Researcher: The target is a methyltransferase domain-containing protein from Petrolisthes, possibly just one domain of it: MMCEEAKYKGPSILVEAVTKEVPECRRKEVRVLDVAAGTGLVGVALAQKGFTNLDALEPSECMLELLRSKNLYTNTFHEYVGQGHTNVPQGCYDVVFVVGGMGNNHIPSTGVLEFVRFAKPGGLVMICMRQDEEDYLTKLKEYMNSLEEQQLWKKVKKVL

The starting minibinder is: NDEDEDVDTLVIRGRNGFIIILIRFGDDPRSIRRQRIIRRLIRAIERGASRAEIEAILAELRAV

Modelled complex:
């Protein structure tokens, strides 16, 4: 049995998490950045949930053209999150998320620093990725721990 | 109220073969100051700033 369900579960899991964190009354006013947005499937689902201020960052010109054709995103950025400077405004987003863009030959784990740069005070950064990306996940956790040790954020709570 | 003022939240959850990592930054004055210093640190790293400058910014961050 091939995992056709697994490939589209990531977007729905992310959407559920975002809607849990952002009450319906706030969705028209919060700004959301969809990092590595692909063809914009998460944006479609978020728009259906009442989010209206969606921006996208996608390095593939081909995918970005399809994303733009959906007319759901306000601003789109044809850029790669990595070691370079991006034109994405810093400190402007209530929610920054990535689904499926973390992993082999994609955004390196050091890209977390850029996600932090994009987020507002009080903002939310969300990373959704496959659990079976073990090598990448290990590197990501190590990098995030090093950022915590350097006090980029304080980890005070774990949710049960 | 000393535990509540400076809280960033990190959550890691597994679901249906996926993992979600959530980081919510505080919106209190200390968290805001910390994020401003972090943004300055990031810009300095991108500019190729000296080790001394990076260390000074990290010292500011630890003092928050």
């Amino acid at each position: 049995m091939m995992c056709e369900e697994a490939k589209y579960k990531g977007p729905s899991i992310l959407v559920e998490a975002v809607t849990k964190e952002v009450p319906e009354c706030r969705r028209k006013e919060v700004r959301v950045l969809d990092v590595a947005a692909g063809t914009g499937l998460v944006g479609v689902a978020l728009a259906q949930k009442g989010f209206t201020n969606l921006d996208a960052l996608e390095p593939s010109e081909c995918m970005l053209e399809l994303l733009r054709s959906k007319n759901l995103y306000t601003n789109t950025f044809h850029e790669y999150v990595g070691q370079g400077h991006t034109n994405v405004p810093q400190g402007c987003y209530d929610v920054v998320f990535v689904v499926g863009g973390m992993g082999n030959n994609h955004i390196p784990s050091t890209g977390v620093l850029e996600f932090v740069r994009f987020a507002k005070p009080g903002g939310l950064v969300m990373i959704c990725m496959r659990q079976d990306e073990e090598d990448y996940l290990t590197k990501l956790k190590e990098y995030m721990n090093s950022l915590e040790e350097q006090q980029l954020w304080k980890k005070v709570k774990k949710v049960l | 109220n000393d535990e509540d003022e400076d809280v960033d939240t990190l959550v890691i959850r597994g679901r249906n073969g996926f993992i979600i990592i959530l980081i919510r930054f505080g919106d209190d004055p200390r968290s805001i100051r910390r994020q401003r210093i972090i943004r300055r640190l990031i810009r300095a790293i991108e500019r190729g700033a000296s080790r001394a400058e990076i260390e000074a910014i990290l010292a500011e961050l630890r003092a928050v």

Modeller: Every structure and outcome here comes from computer prediction, with nothing measured in a lab.

Researcher: Tighter or looser binding after mutating the binder's Gly17 to Gln?

Modeller: Looser, by prediction. This loop glycine makes a backbone hydrogen bond with the target's Gln131, and with glutamine the binder can't be placed reliably. The loop may need a backbone shape that glycine adopts most easily.

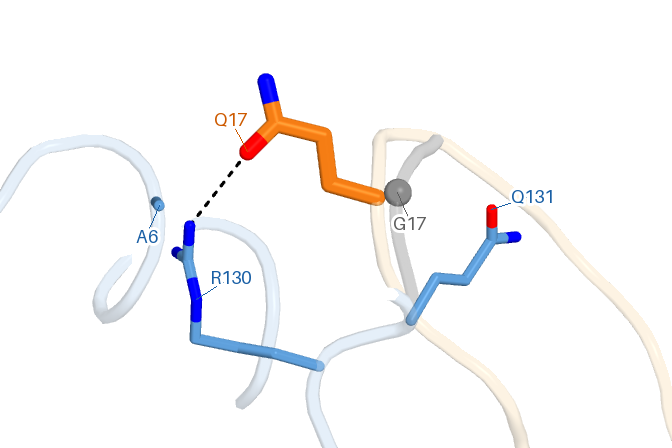
Gly17 to Gln near target Arg130 and Gln131, with the old side chain gray, the new orange and target residues blue. Only one of the repeated predictions is pictured each time, with dashes for its possible hydrogen bonds; the text goes by what most predictions agree on, which may be fewer bonds.

Researcher: Does Leu61 to Met, in the second helix, make the association less stable?

Modeller: Yes, much less in the model. Leucine rests against the target's Gln151 and Leu152, while methionine leaves the pose uncertain. Both are hydrophobic, and the contacts don't explain so large a drop.

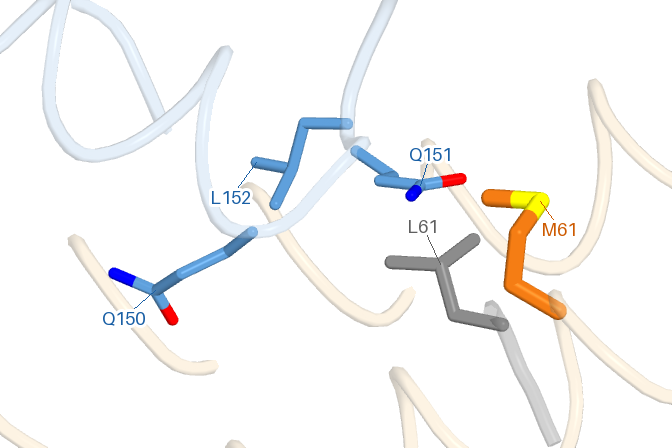
Leu61 to Met, overlaid on the earlier pose, beside target Gln151 and Leu152.

Researcher: True or false: Asp6 to Asn would boost affinity.

Modeller: True, predicted affinity rises, making this the current lead. Asp6, in the opening loop, only grazes the target's Lys154, and asparagine has no lasting contact. Nearby, binder Asp4 and Val7 pick up the target's Lys155, though Asp8 loses a hydrogen bond. Removing the charge may help indirectly.

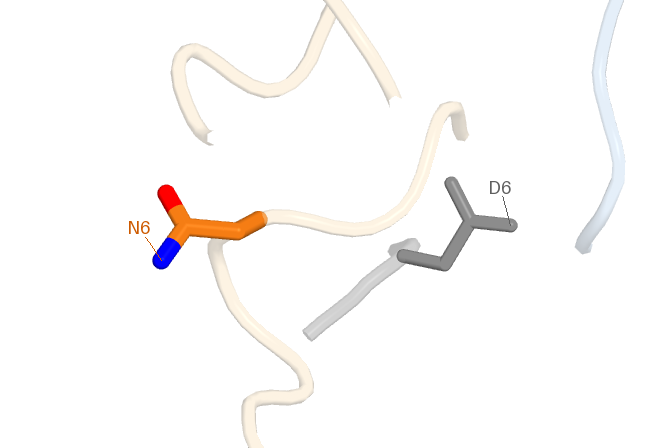
Asp6 to Asn, with the old binder overlaid on the new pose and no target residue near enough to draw.

Researcher: Is Phe18 to Leu with Arg34 to Glu harmful or helpful?

Modeller: Very harmful, the prediction suggests. Phe18, on the second strand, nestles among the target's Lys9, Gly10, Ile13 and Cys128 through Arg130. Arg34, on the first helix, hydrogen-bonds to the backbone of target Gln151. No dependable pose remains, and either mutation could be responsible.

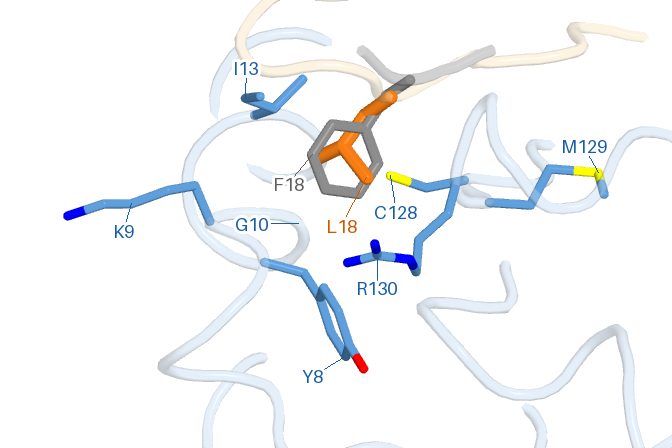
Phe18 to Leu among target Gly10, Ile13 and Met129.

Researcher: Tighter or looser with Phe18 to Tyr?

Modeller: Looser, as modelled. The ring keeps its neighbours and adds a hydrogen bond to the backbone of target Gly10, but binder Asp4 and Arg13 lose salt bridges. Accommodating the hydroxyl may cost more than that bond returns.

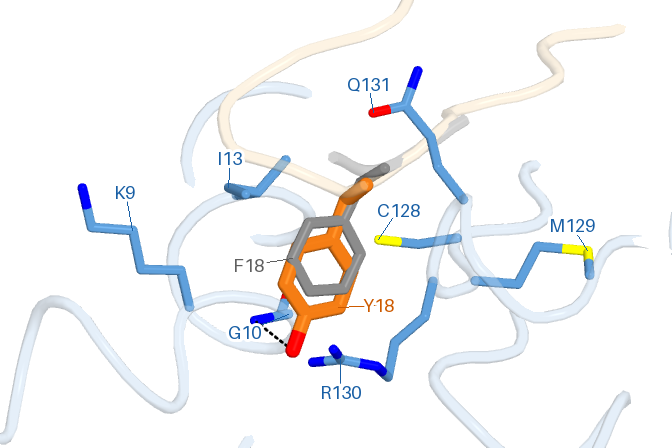
Phe18 to Tyr beside target Lys9, Gly10 and Ile13.

Researcher: Does Arg24 to Asp, on the second strand, destabilize the complex?

Modeller: Yes, the predicted loss is large. Arginine's long chain lies against the target's Leu124, and with aspartate the placement becomes unreliable. A short acid is probably a poor cover for that hydrophobic residue.

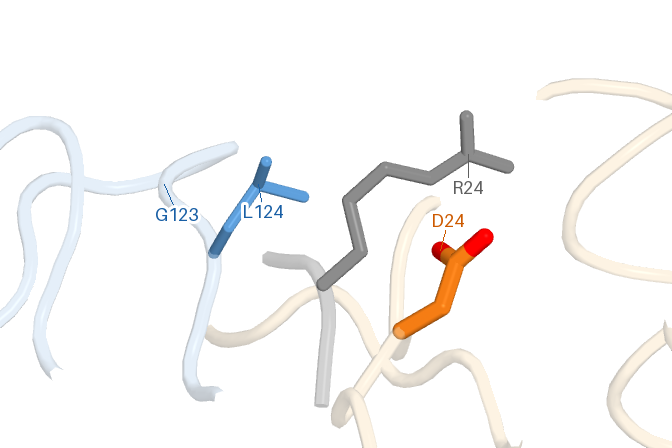
Arg24 to Asp near target Gly123 and Leu124.

Researcher: True or false: Leu10 to Ile with Glu46 to Lys would raise affinity.

Modeller: False, computed affinity falls. On the first strand, isoleucine still touches the target's Met144 and Val156, but its backbone bonds shift from Lys155 and Lys157 to Lys157 and Val159. On the first helix, lysine turns a repulsion with target Glu114 into a salt bridge, yet loses His85 and approaches the positive Arg117. Their effects can't be separated.

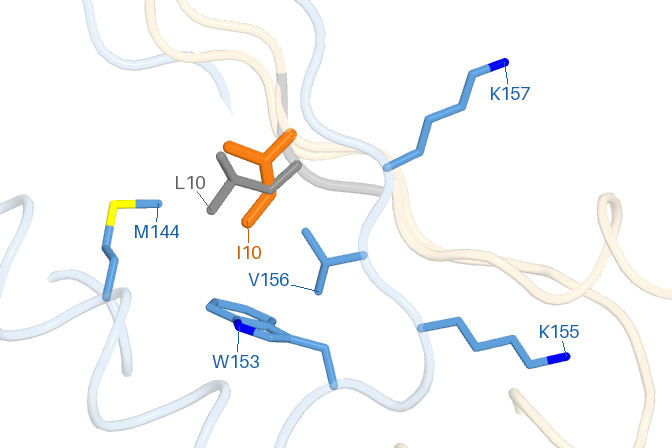
Leu10 to Ile beside target Met144, Trp153 and Val156.

Researcher: Is Leu41 to Phe with Ala49 to Gly harmful or helpful?

Modeller: Helpful in the prediction, and both join the current lead. On the first helix, phenylalanine keeps leucine's contact with the target's Leu152, perhaps covering it more fully. Loop position 49 has no consistent target contact either way. Neither mutation can take the credit alone.

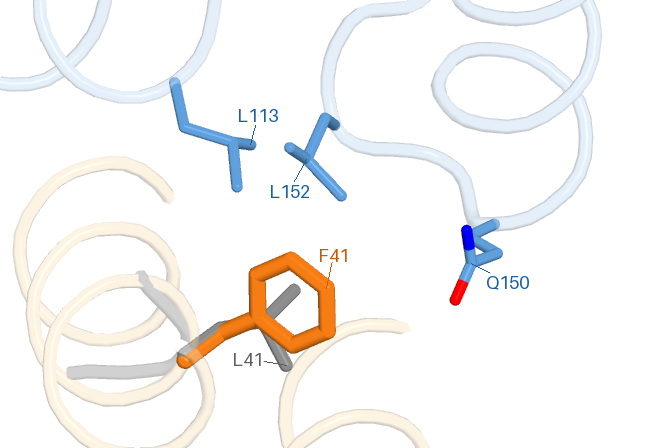
Leu41 to Phe near target Leu113, Gln150 and Leu152.

Researcher: Tighter or looser after Ile23 to Ala with Arg30 to Lys?

Modeller: Predicted to be far looser. Ile23, on the second strand, pairs with the backbone of target Val125 and touches Met144 and Trp153. Arg30, on the first helix, sits near the target's like-charged Lys154. The variant has no trustworthy pose. Alanine could leave a hollow, while lysine keeps the charge, but neither is isolated.

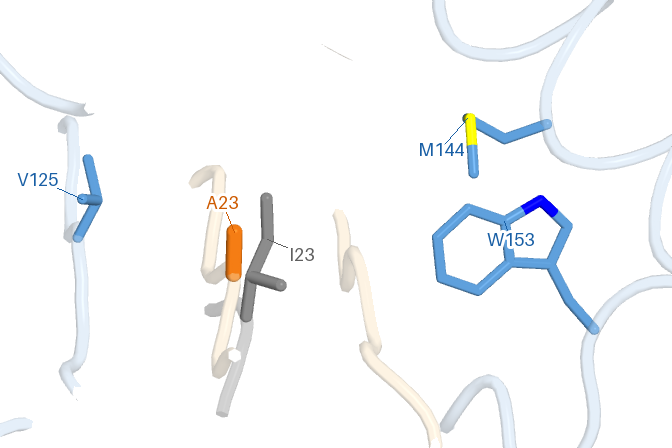
Ile23 to Ala facing target Val125, Met144 and Trp153.

Researcher: Does Arg24 to Asp make the association less stable in this lead?

Modeller: Yes, again much less in the model, with no convincing pose. Here arginine also forms a salt bridge with the target's Glu21 and hydrogen-bonds to the Gly122 backbone. Aspartate would likely forfeit both and repel Glu21.

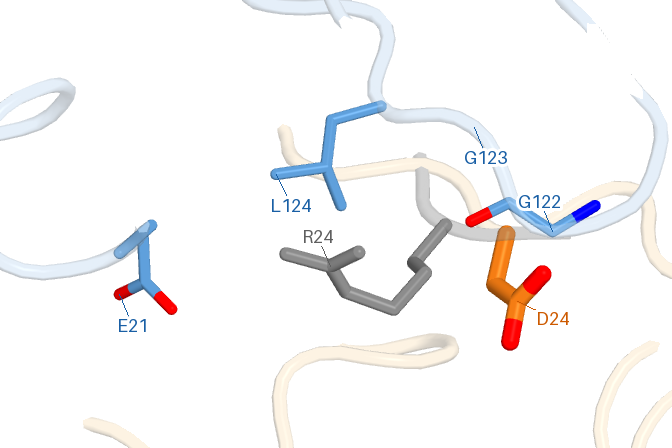
Arg24 to Asp near target Glu21, Gly122 and Leu124.

Researcher: True or false: Ile23 to Met would boost affinity.

Modeller: False, it is expected to drop. Methionine keeps isoleucine's contacts and adds packing with target Val125, but binder Leu10 loses the target's Trp153. The longer chain may crowd its neighbour, and isoleucine's branched shape generally suits strands better.

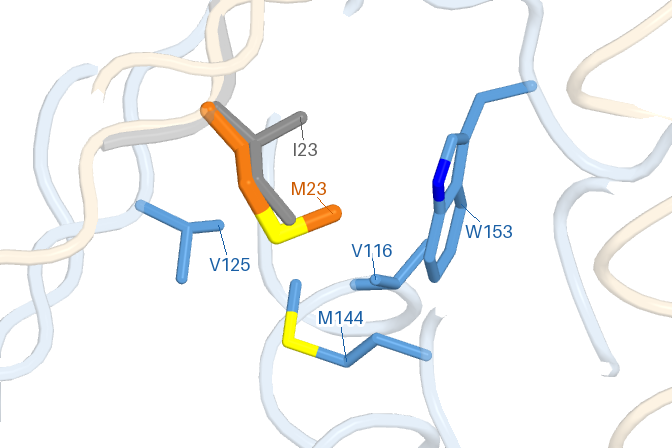
Ile23 to Met among target Val125, Met144 and Trp153.

Researcher: Is Phe18 to Ser harmful or helpful?

Modeller: Harmful, going by the prediction. Serine merely brushes the target's Ile13, Met129 and their surroundings, where the ring sat snugly. A small polar group probably leaves that site underfilled.

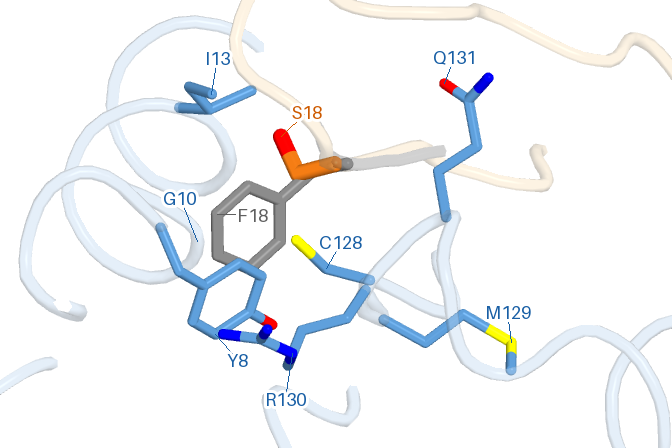
Phe18 to Ser near target Ile13, Met129 and Arg130.

Researcher: Tighter or looser with Phe18 to Tyr plus Phe25 to Leu?

Modeller: Much looser, as computed. Tyrosine again bonds to target Gly10. In the loop after the second strand, leucine keeps phenylalanine's contacts with target Val116, Ala119, Gly122 and Gly123. However, binder Ile19 and Ile23 lose packing with target Met129 and Met144, respectively. Tyrosine alone cost less in an earlier lead, so the smaller leucine may add to the damage.

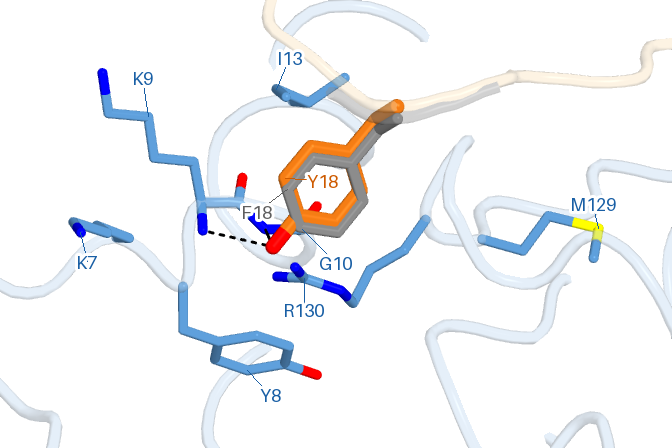
Phe18 to Tyr beside target Gly10, Ile13 and Arg130.

Researcher: Does Phe41 to Val with Leu58 to Phe make the association less stable?

Modeller: Yes, by a wide predicted margin. Valine gives up the target's Leu152 and hardly reaches Leu113. On the second helix, Phe58 keeps target Gln150 and adds Leu147. The new ring may not make up for the lost one, though the mutations aren't separated.

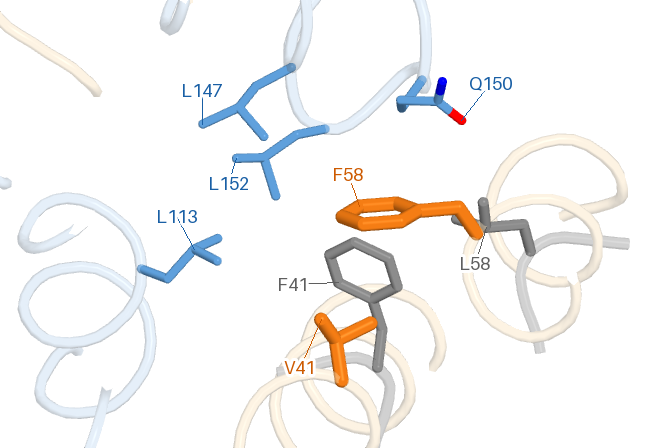
Phe41 to Val and Leu58 to Phe near target Leu113, Leu147 and Leu152.

Researcher: True or false: Phe18 to Met with Ile21 to Ala would raise affinity.

Modeller: False, modelled affinity falls sharply and the pose becomes doubtful. Ile21, midway along the second strand, pairs with the backbone of target Ile127 and contacts Leu140 and Met144. Losing both its bulk and the Phe18 ring plausibly weakens the strand's hold, in unknown shares.

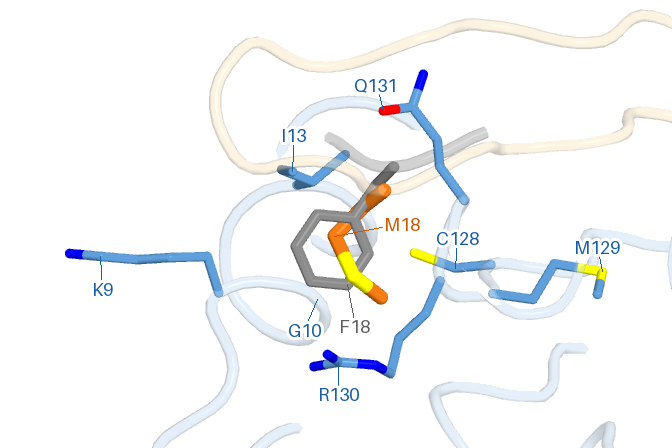
Phe18 to Met among target Gly10, Ile13 and Cys128.

Researcher: Is Ile12 to Thr with Phe18 to Tyr harmful or helpful?

Modeller: Harmful, the model suggests. On the first strand, Ile12 skims the target's Val159 and Leu160, and threonine only Leu160. Tyrosine keeps the ring's contacts, this time without the Gly10 bond, and binder Arg24 loses target Leu124. The drop resembles that of tyrosine alone, leaving threonine's role unclear.

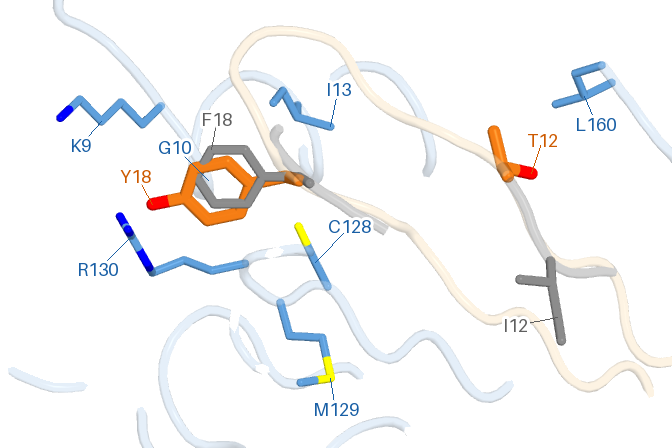
Ile12 to Thr and Phe18 to Tyr, with target Leu160, Gly10 and Ile13.

Researcher: Tighter or looser after Arg34 to Glu alone?

Modeller: Far looser in the prediction, with no secure placement. Glutamate can't donate arginine's hydrogen bond to the backbone of target Gln151, which may be why. This mutation could also account for the earlier drop when it accompanied Phe18 to Leu.

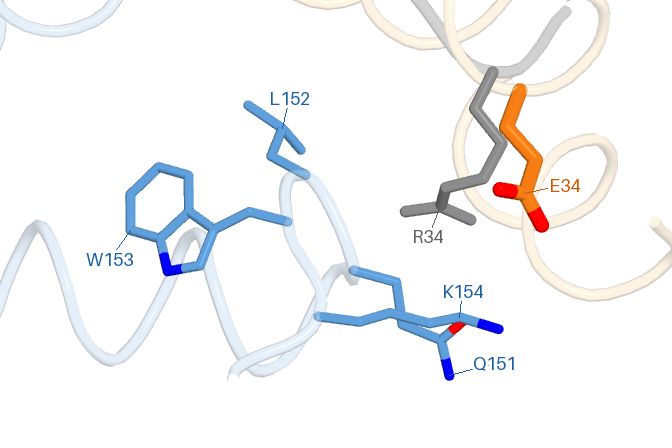
Arg34 to Glu, overlaid on the earlier pose, near target Gln151 and Lys154.

Researcher: Does Asp8 to Pro, in the opening loop, destabilize the complex?

Modeller: No, the modelled association becomes more stable, and this is now the current lead. Like aspartate, proline touches the target's Trp153 and bonds to the Lys154 backbone, here through its own backbone. Binder Val7 gains target Trp153, and Thr9 gains Lys154 and Val156. Proline's rigidity may hold this stretch in a useful shape.

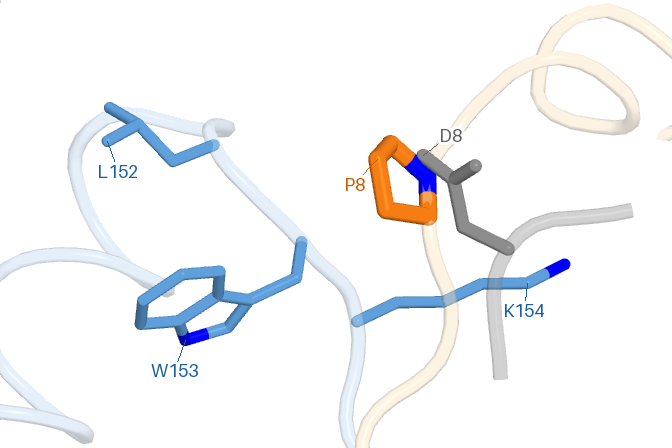
Asp8 to Pro beside target Trp153 and Lys154.

Researcher: Which design comes out best overall?

Modeller: The one carrying Asp6 to Asn, Asp8 to Pro, Leu41 to Phe and Ala49 to Gly. It is predicted to bind far better than the start, with a confidently modelled interface: NDEDENVPTLVIRGRNGFIIILIRFGDDPRSIRRQRIIRRFIRAIERGGSRAEIEAILAELRAV

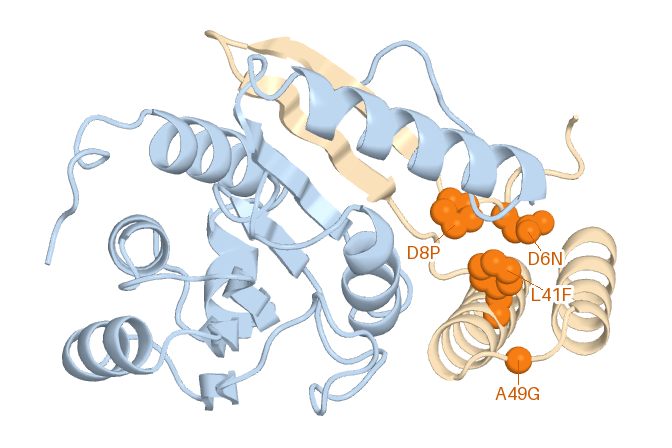
The final complex, with the target pale blue, the binder pale orange and the changed side chains as orange spheres.

Researcher: What does this target want from a binder?

Modeller: The predictions favor backbone pairing along the target's Val125 to Met129 and Lys154 to Val156, backed by well-fitted hydrophobic side chains. On the binder, that means phenylalanine at 18 against target Ile13, and Leu10, Ile21 and Ile23 around target Met144. Phe25 meets target Val116, while Phe41 and Leu61 cover target Leu152, although several of these preferences rest on paired mutations. The predictions also favor glycine at 17, arginine at 24 and 34 for target Glu21 and the Gln151 backbone, and neutral Asn6 and rigid Pro8 in the opening loop.

They argue against acids at 24 or 34, methionine at 23 or 61, tyrosine or serine at 18, and shrinking the hydrophobic anchors. An extra hydrogen bond or contact doesn't by itself mean tighter predicted binding.